How does a helix grip a surface where greasy side chains lie among charged groups, amides and the exposed backbone of a loop? It must cover the nonpolar parts without stranding polar groups away from water. That is the problem posed by this site on a tellurite resistance TerB family protein from Alphaproteobacteria. All structures and binding effects here are computed; none has been measured.

The target sequence is: MKAISHHTALIYTMVIVSAADGSMSEKELKIIGELTKVLPSFQGFDHSRLLAVCQECAQILQEPDGADAVMGLIDEGLPDVLHETAYWVALEVALADRRIALEEVRMLDALRRRLEIDKLTAAAIERGARAKYQVA

The starting binder, a 63-residue minibinder, is: SDDENQYEPLLAFRTQFRTNRAANQAVRRARAAGDGRLPEIERAAERAIREAQEFVDEVKRLV

The predicted pose of the binder on its target:
């Protein structure tokens, strides 16, 4: 079976975090749409495909152990250089409402472990993502 | 910019996701319980899933 593209893997990453508590907030969906337009890692992505990619992920998530299956596809589709990028987009989605639900914390930890991101690096990425949402 | 044209299909997807999850959970619960109404529950789930897809398709056509 061929690996999914890195575009698809990054979208799946955002979707599993947004789906983790079952609600998919409006702010999270806006972040997903925005990031596919602005991140350099999405250069060449066909934006008309965004809906279909989200639907493909959701279909997998409906199966028993679907989250583990999606994480496997993400790992297969991401070159190592994009593992930190994936963790960053996951945090952008999780922080869209400026608080992280327990289910999202568990998903982020599982993602960190799967992508073999060490704790110091993960903490640095989290600090950077949180800085974006600071207000005076 | 008109972010709502790109955004409305994703909101429809959210509705579809929630509908499909609930429909599939209802079937799984009925199957696990040995519910005698499983065929009725399966047909209701299939209808809900189909209607949710039709909703997404309609929203996509409008943008």
């Amino acid at each position: 079976m061929k690996a999914i593209s890195h575009h698809t893997a990054l979208i799946y990453t955002m979707v599993i975090v947004s789906a983790a508590d079952g609600s998919m907030s409006e702010k999270e969906l806006k972040i997903i749409g925005e990031l596919t337009k602005v991140l350099p890692s999405f250069q060449g992505f066909d934006h008309s495909r965004l809906l279909a990619v989200c639907q493909e992920c959701a279909q997998i998530l409906q199966e028993p152990d679907g989250a583990d299956a999606v994480m496997g596809l993400i790992d297969e589709g991401l070159p190592d250089v994009l593992h930190e990028t994936a963790y960053w987009v996951a945090l952008e989605v999780a922080l869209a409402d400026r608080r992280i639900a327990l289910e999202e914390v568990r998903m982020l930890d599982a993602l960190r472990r799967r992508l073999e991101i060490d704790k110091l690096t993960a903490a640095a990425i989290e600090r950077g993502a949180r800085a974006k949402y600071q207000v005076a | 910019s008109d972010d709502e044209n790109q955004y409305e299909p994703l909101l429809a997807f959210r509705t579809q996701f929630r509908t499909n999850r609930a429909a599939n959970q209802a079937v799984r619960r009925a199957r696990a319980a040995g519910d005698g109404r499983l065929p009725e529950i399966e047909r209701a789930a299939e209808r809900a899933i189909r209607e949710a897809q039709e909703f997404v398709d309609e929203v996509k056509r409008l943008v």

The binder meets the target mainly through its first helix. Each candidate is made from, and compared with, the best design so far, called the parent.

Is predicted binding lower or higher after R14I? Much lower. The binder's Arg14, in the first helix, hydrogen-bonds to the backbone of target Ser23 and Met24 while lying against Met24 and Leu29. Isoleucine touches target Glu26 and Leu29 but cannot make those bonds, and binder Arg18 also loses its hold on target Ser23. Nonpolar contact seems a poor substitute for bonding to this loop.

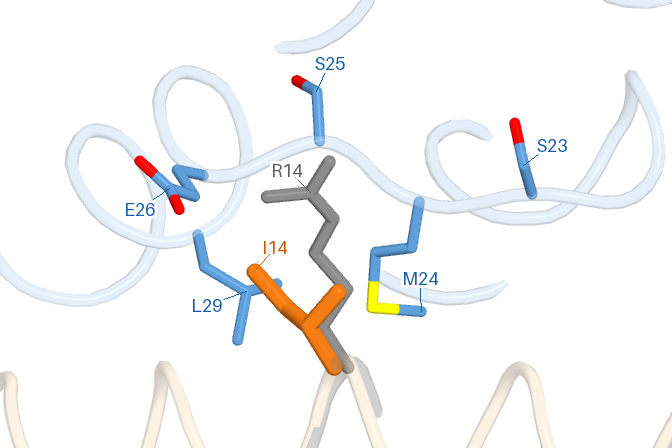
R14I beside target Ser23, Met24, Glu26 and Leu29, with the old side chain gray, the new one orange and target residues blue. In every panel, a dashed line is a polar contact in that particular model; the discussion ignores those that don't recur across predictions.

We need a binder at least as good as the parent. Does R14W clear that bar? No, it is predicted to fall far short. The candidate has no reliable modelled placement on the target, so its contacts cannot be read. A rigid indole plausibly cannot follow arginine's path to the loop.

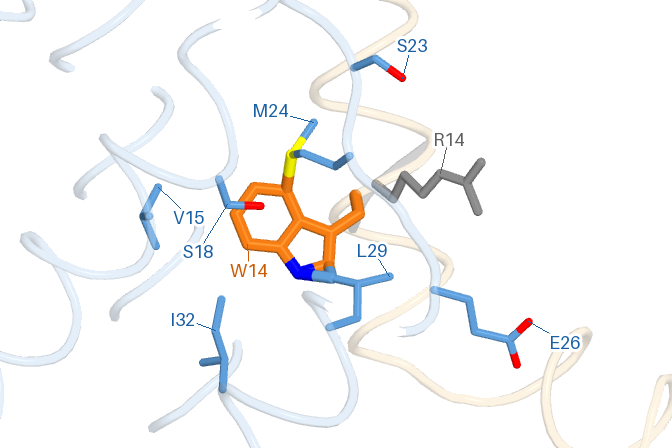
R14W with target Ser23, Met24, Glu26 and Leu29.

How would binding shift if the binder took on Q6D? It would probably not shift. Near the start of the first helix, Gln6 has no lasting target contact. Aspartate forms a salt bridge with target Lys37 and touches Leu50, and the backbone of binder Asp2 also bonds to Lys37. These gains may only repay the cost of shedding water, and Gln6 stays.

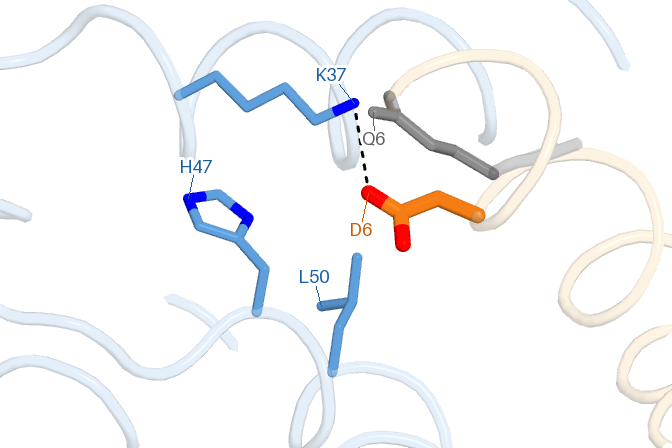
Q6D with target Lys37, His47 and Leu50.

What does R21H/P39E do to the interaction? It loosens it greatly in the prediction. In the first helix, Arg21 grazes target Gly22 and Gln62, whereas histidine rests against Gly22. Position 39, in the second helix, makes no sustained target contact either way. Binder Arg28 loses its bond to the target's Gln62 backbone, but the contacts neither explain so large a drop nor single out one mutation.

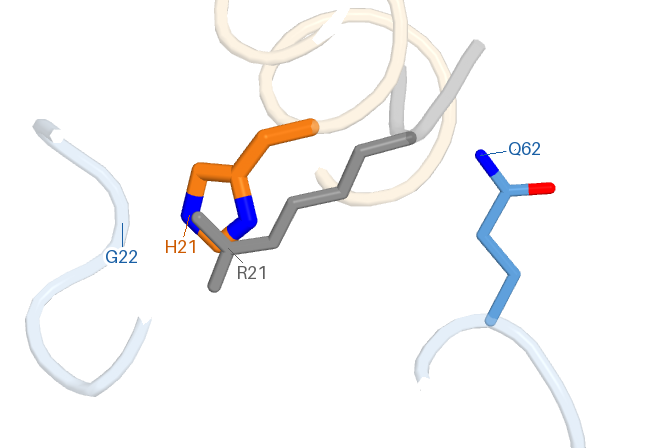
R21H with target Gly22 and Gln62.

Does L10M/Q53M weaken binding? No, predicted binding looks unaffected. Leu10, in the first helix, sits against target Leu50, and flexible methionine also reaches Leu51 and Cys54. In the second helix, methionine gives up Gln53's faint contact with target Gln55. Binder Arg18 lies less closely against target Ser23, and binder Arg28 loses its bond to target Gln62. Gains and losses may cancel, and the parent stands.

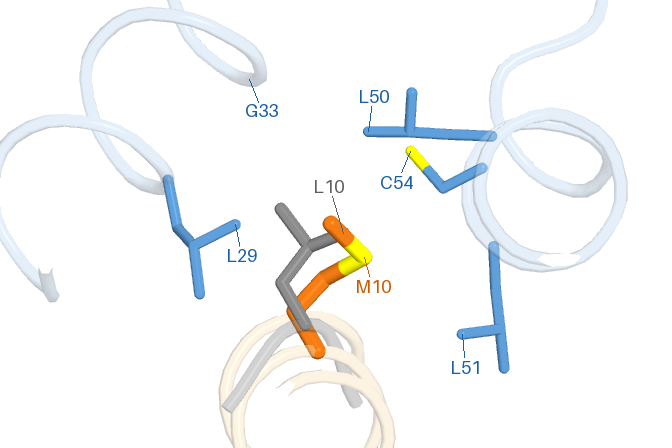
L10M with target Leu29, Leu50, Leu51 and Cys54.

Is predicted binding lower or higher after Y7L? Higher. Tyr7, in the first helix, hydrogen-bonds to target Glu26 and leans on Glu26 and Lys30. Leucine gives up the bond but still meets both residues, and binder Leu10 now reaches target Leu29. The smaller side chain may let the helix settle more snugly. This candidate becomes the parent.

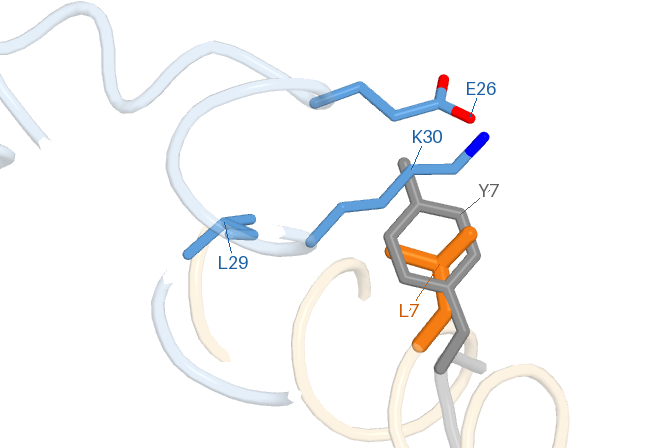
Y7L with target Glu26, Leu29 and Lys30.

Does R14H at least match the parent? No, it is expected to bind far more weakly. In this parent, Arg14 bonds to the target's Met24 backbone and lies along Met24 and Leu29. With histidine, no trustworthy bound arrangement emerges. Histidine can donate a hydrogen bond, but it is shorter and usually neutral, which suggests that reach or charge matters too.

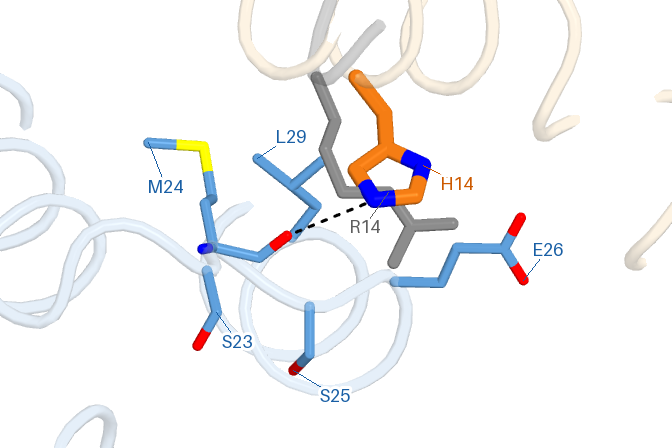
R14H with target Ser23, Met24, Glu26 and Leu29.

How would binding shift with P9L/K60Q? It would probably strengthen. Position 9, in the first helix, only brushes target Leu51 as either proline or leucine. In the second helix, glutamine touches Leu51 more lightly than Lys60 does. These contacts do not explain the gain. Replacing proline, which lacks a backbone NH, may steady the helix, but neither mutation is tested alone. Both pass into the new parent.

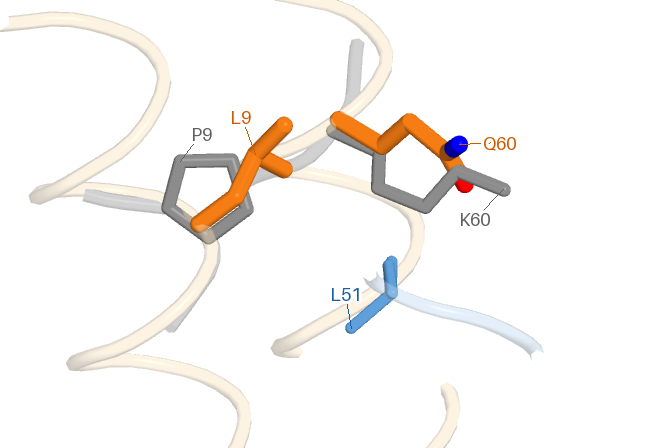
P9L/K60Q with target Leu51.

What does L9V/R18Q do to the interaction? Nothing notable; it is predicted to hold. Valine sits more firmly against target Leu51 than Leu9 does. Farther along the first helix, Arg18 bonds to the target's Ser23 backbone, and glutamine bonds to both Gly22 and Ser23. A neutral side chain can apparently serve the loop from here, but the parent is retained.

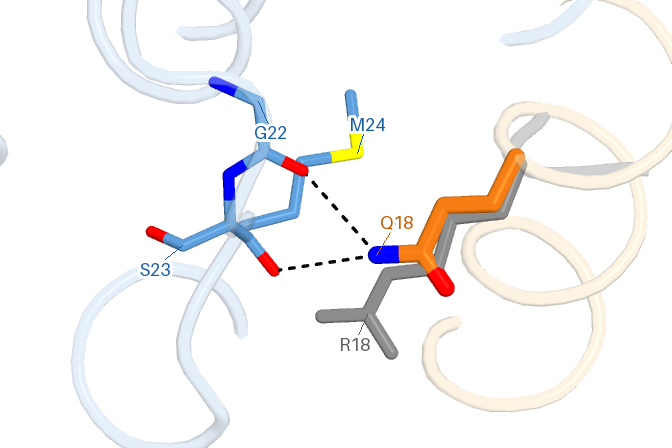
R18Q with target Gly22, Ser23 and Met24.

Does L9W weaken binding? Yes, according to the prediction. Leu9 skims target Leu51, and tryptophan makes only glancing contact with His47, Ser48 and Leu51, although binder Gln60 closes on Leu51. The large ring seems to find no pocket at this edge, but the contacts give no clear cause for the loss.

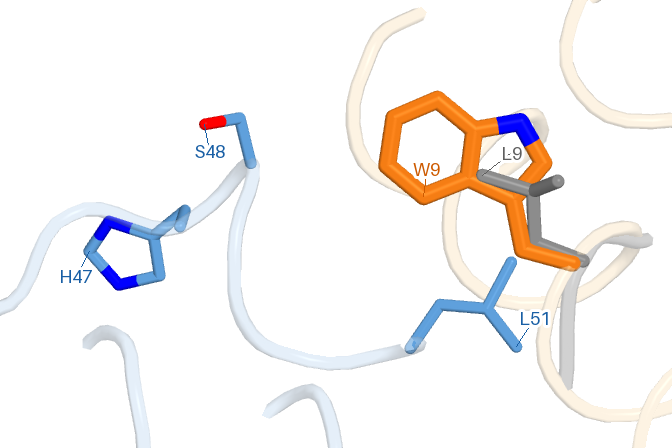
L9W with target His47, Ser48 and Leu51.

Is predicted binding lower or higher after F13A? Lower. From the middle of the first helix, Phe13 covers target Met24, Cys54, Gln55 and Ala58, while alanine scarcely reaches Leu51 and Gln55. Binder Leu7, Leu10 and Phe17 gain contacts with target Leu29, Cys54 and Gln62, respectively, yet these apparently cannot replace the surface buried by the ring.

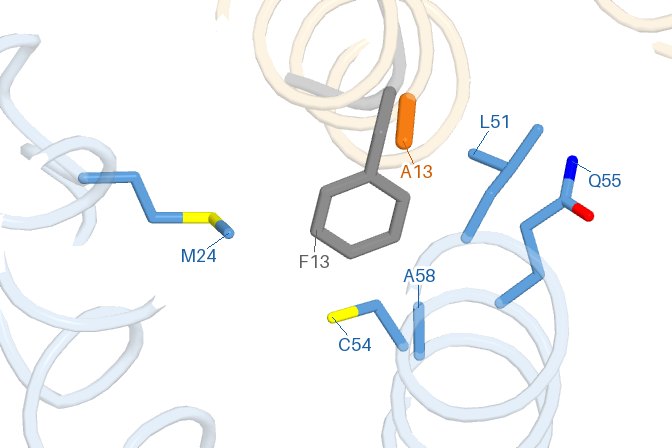
F13A with target Met24, Cys54, Gln55 and Ala58.

Does R21F meet the bar set by the parent? Yes, it is predicted to match it. Arg21 only grazes target Ala19, Gly22 and Gln62. Phenylalanine lies against Gln62 and bonds to it through its own backbone, while binder Phe17 gains target Leu61. Arginine thus seems dispensable here, but without an improvement it stays.

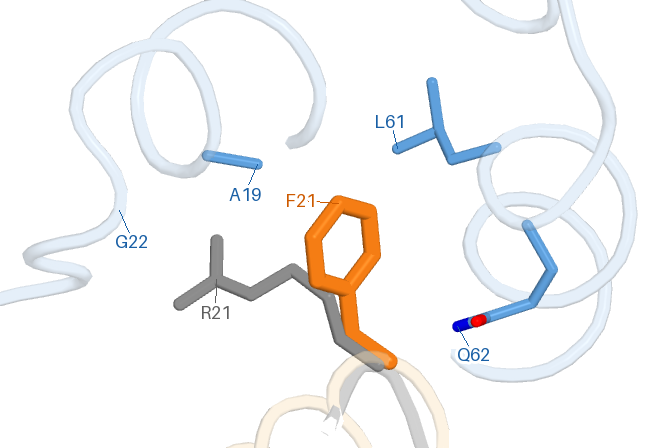
R21F with target Ala19, Gly22, Leu61 and Gln62.

How would binding shift if the binder took on F17Y? Probably very little. Either ring, projecting from the first helix, contacts target Ala19, Met24 and Ala58, which likely preserves the fit. The hydroxyl finds no target partner, and binder Arg28 loses its bond to target Gln62 at no evident cost. Phe17 remains.

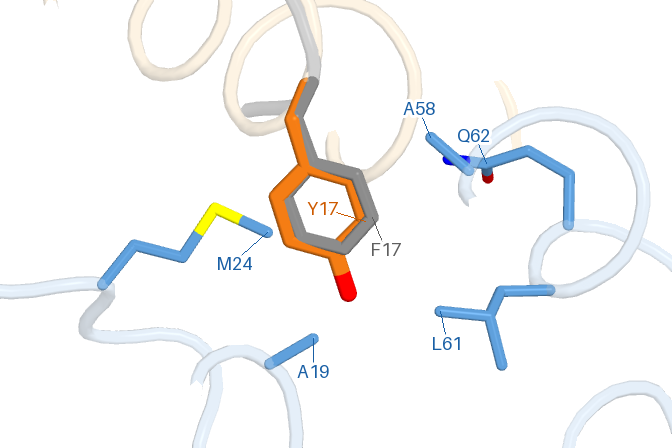
F17Y with target Ala19, Met24 and Ala58.

What does L10A do to the interaction? It is predicted to loosen it severely. Leu10 spans target Leu29 and Leu50, whereas the alanine candidate cannot be placed on the target with confidence. A methyl group is presumably too small to fill this nonpolar space.

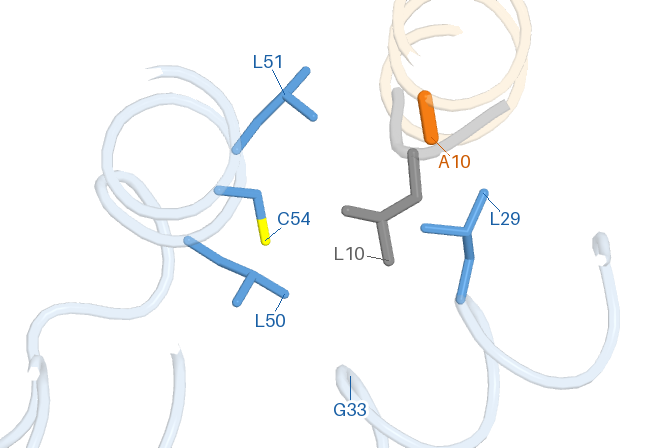
L10A with target Leu29, Leu50 and Cys54.

Does D3S/L10I weaken binding? Yes, sharply in the model. At the start of the first helix, serine turns Asp3's salt bridge with target Lys37 into a hydrogen bond. Ile10 keeps leucine's contacts with target Leu29 and Leu50, but binder Leu7 slips off target Glu26. The lost charge, isoleucine's branching near the backbone, or both could be responsible.

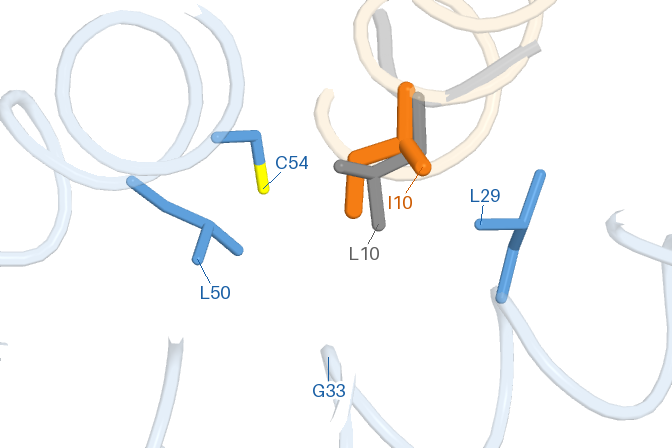
L10I with target Leu29, Gly33, Leu50 and Cys54.

Is predicted binding lower or higher after L10W? Lower. Tryptophan keeps target Leu29 and Leu50 and adds Cys54, and binder Phe13 gains target Leu29. However, binder Asp3, Gln6 and Leu11 lose target Lys37, Leu50 and Glu26, respectively. The bulky ring may prop this end of the helix away from the surface.

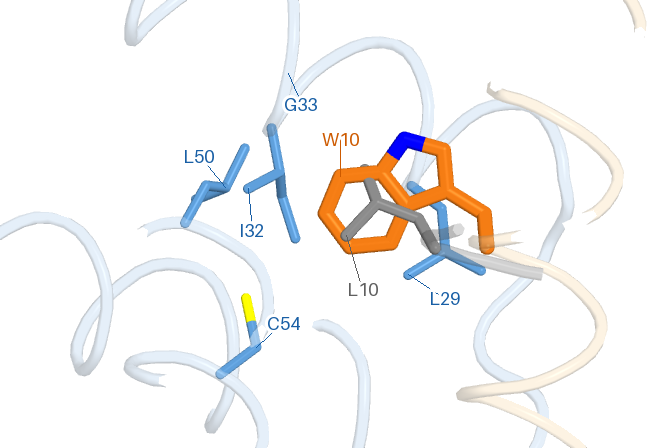
L10W with target Leu29, Ile32, Leu50 and Cys54.

Is R14E/N20Y at least as good as the parent? No, its predicted binding falls far short. Glu14 still touches target Met24 and Leu29 but loses arginine's backbone bond, and binder Arg18 loses its bond to target Ser23. Later in the helix, tyrosine firms up Asn20's light contact with target Gln62, and binder Arg21 meets target Gly22. The mutations are not separated, but earlier replacements of Arg14 make glutamate the likelier cause, since a carboxylate cannot donate to backbone carbonyls.

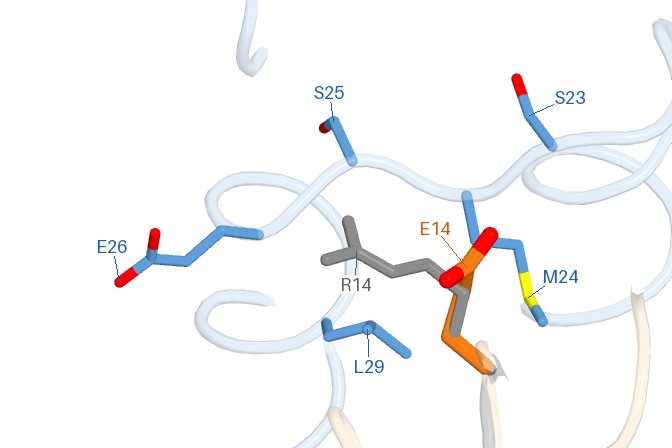
R14E with target Ser23, Met24, Glu26 and Leu29.

How would binding shift with Q16I? It would likely weaken greatly. Gln16, in the first helix, hydrogen-bonds to target Gln55, which isoleucine only brushes. Binder Asn20 gains target Gln62, while binder Leu11 loses target Glu26. Leaving the Gln55 amide without its partner is a plausible cost.

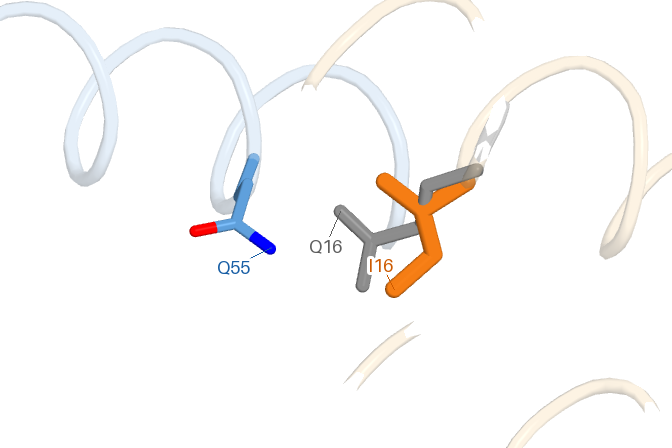
Q16I with target Gln55.

The best design overall carries Y7L/P9L/K60Q. It is predicted to bind far better than the starting binder, with a confidently modelled interface.

Its sequence is: SDDENQLELLLAFRTQFRTNRAANQAVRRARAAGDGRLPEIERAAERAIREAQEFVDEVQRLV

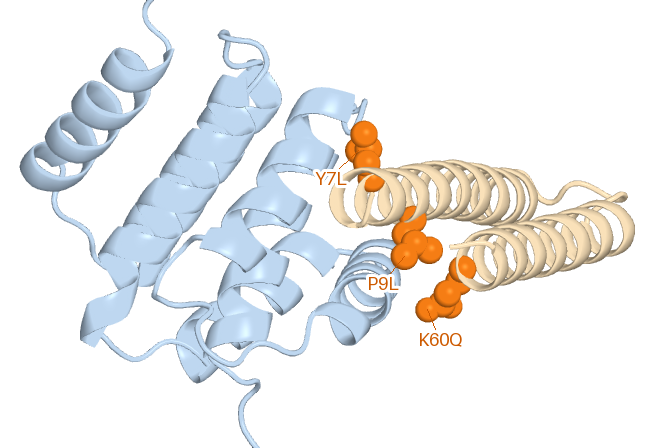
The final complex, with the target pale blue, the binder pale orange and side chains that differ from the start as orange spheres.

What, then, does this target want? The predictions favor a helix with well-fitted nonpolar side chains and precisely placed hydrogen bonds. On the binder, they favor leucine over tyrosine at 7, against target Glu26 and Lys30, and a medium-sized nonpolar residue such as leucine at 10, between target Leu29 and Leu50. Aromatic rings suit 13 and 17, around target Met24 and Ala58. Arginine at 14 serves the target's loop backbone, supported by a hydrogen-bond donor at 18, and glutamine at 16 pairs with target Gln55. Binder Asp3 is worth keeping opposite target Lys37, and Leu9 with Gln60, though their individual contributions are unresolved.

The predictions disfavor replacing Arg14, putting isoleucine at 16, shrinking 10 or 13 to alanine, and placing tryptophan at 9 or 10. Extra contacts at the margins, as at binder positions 6 and 21, bring no predicted gain by themselves.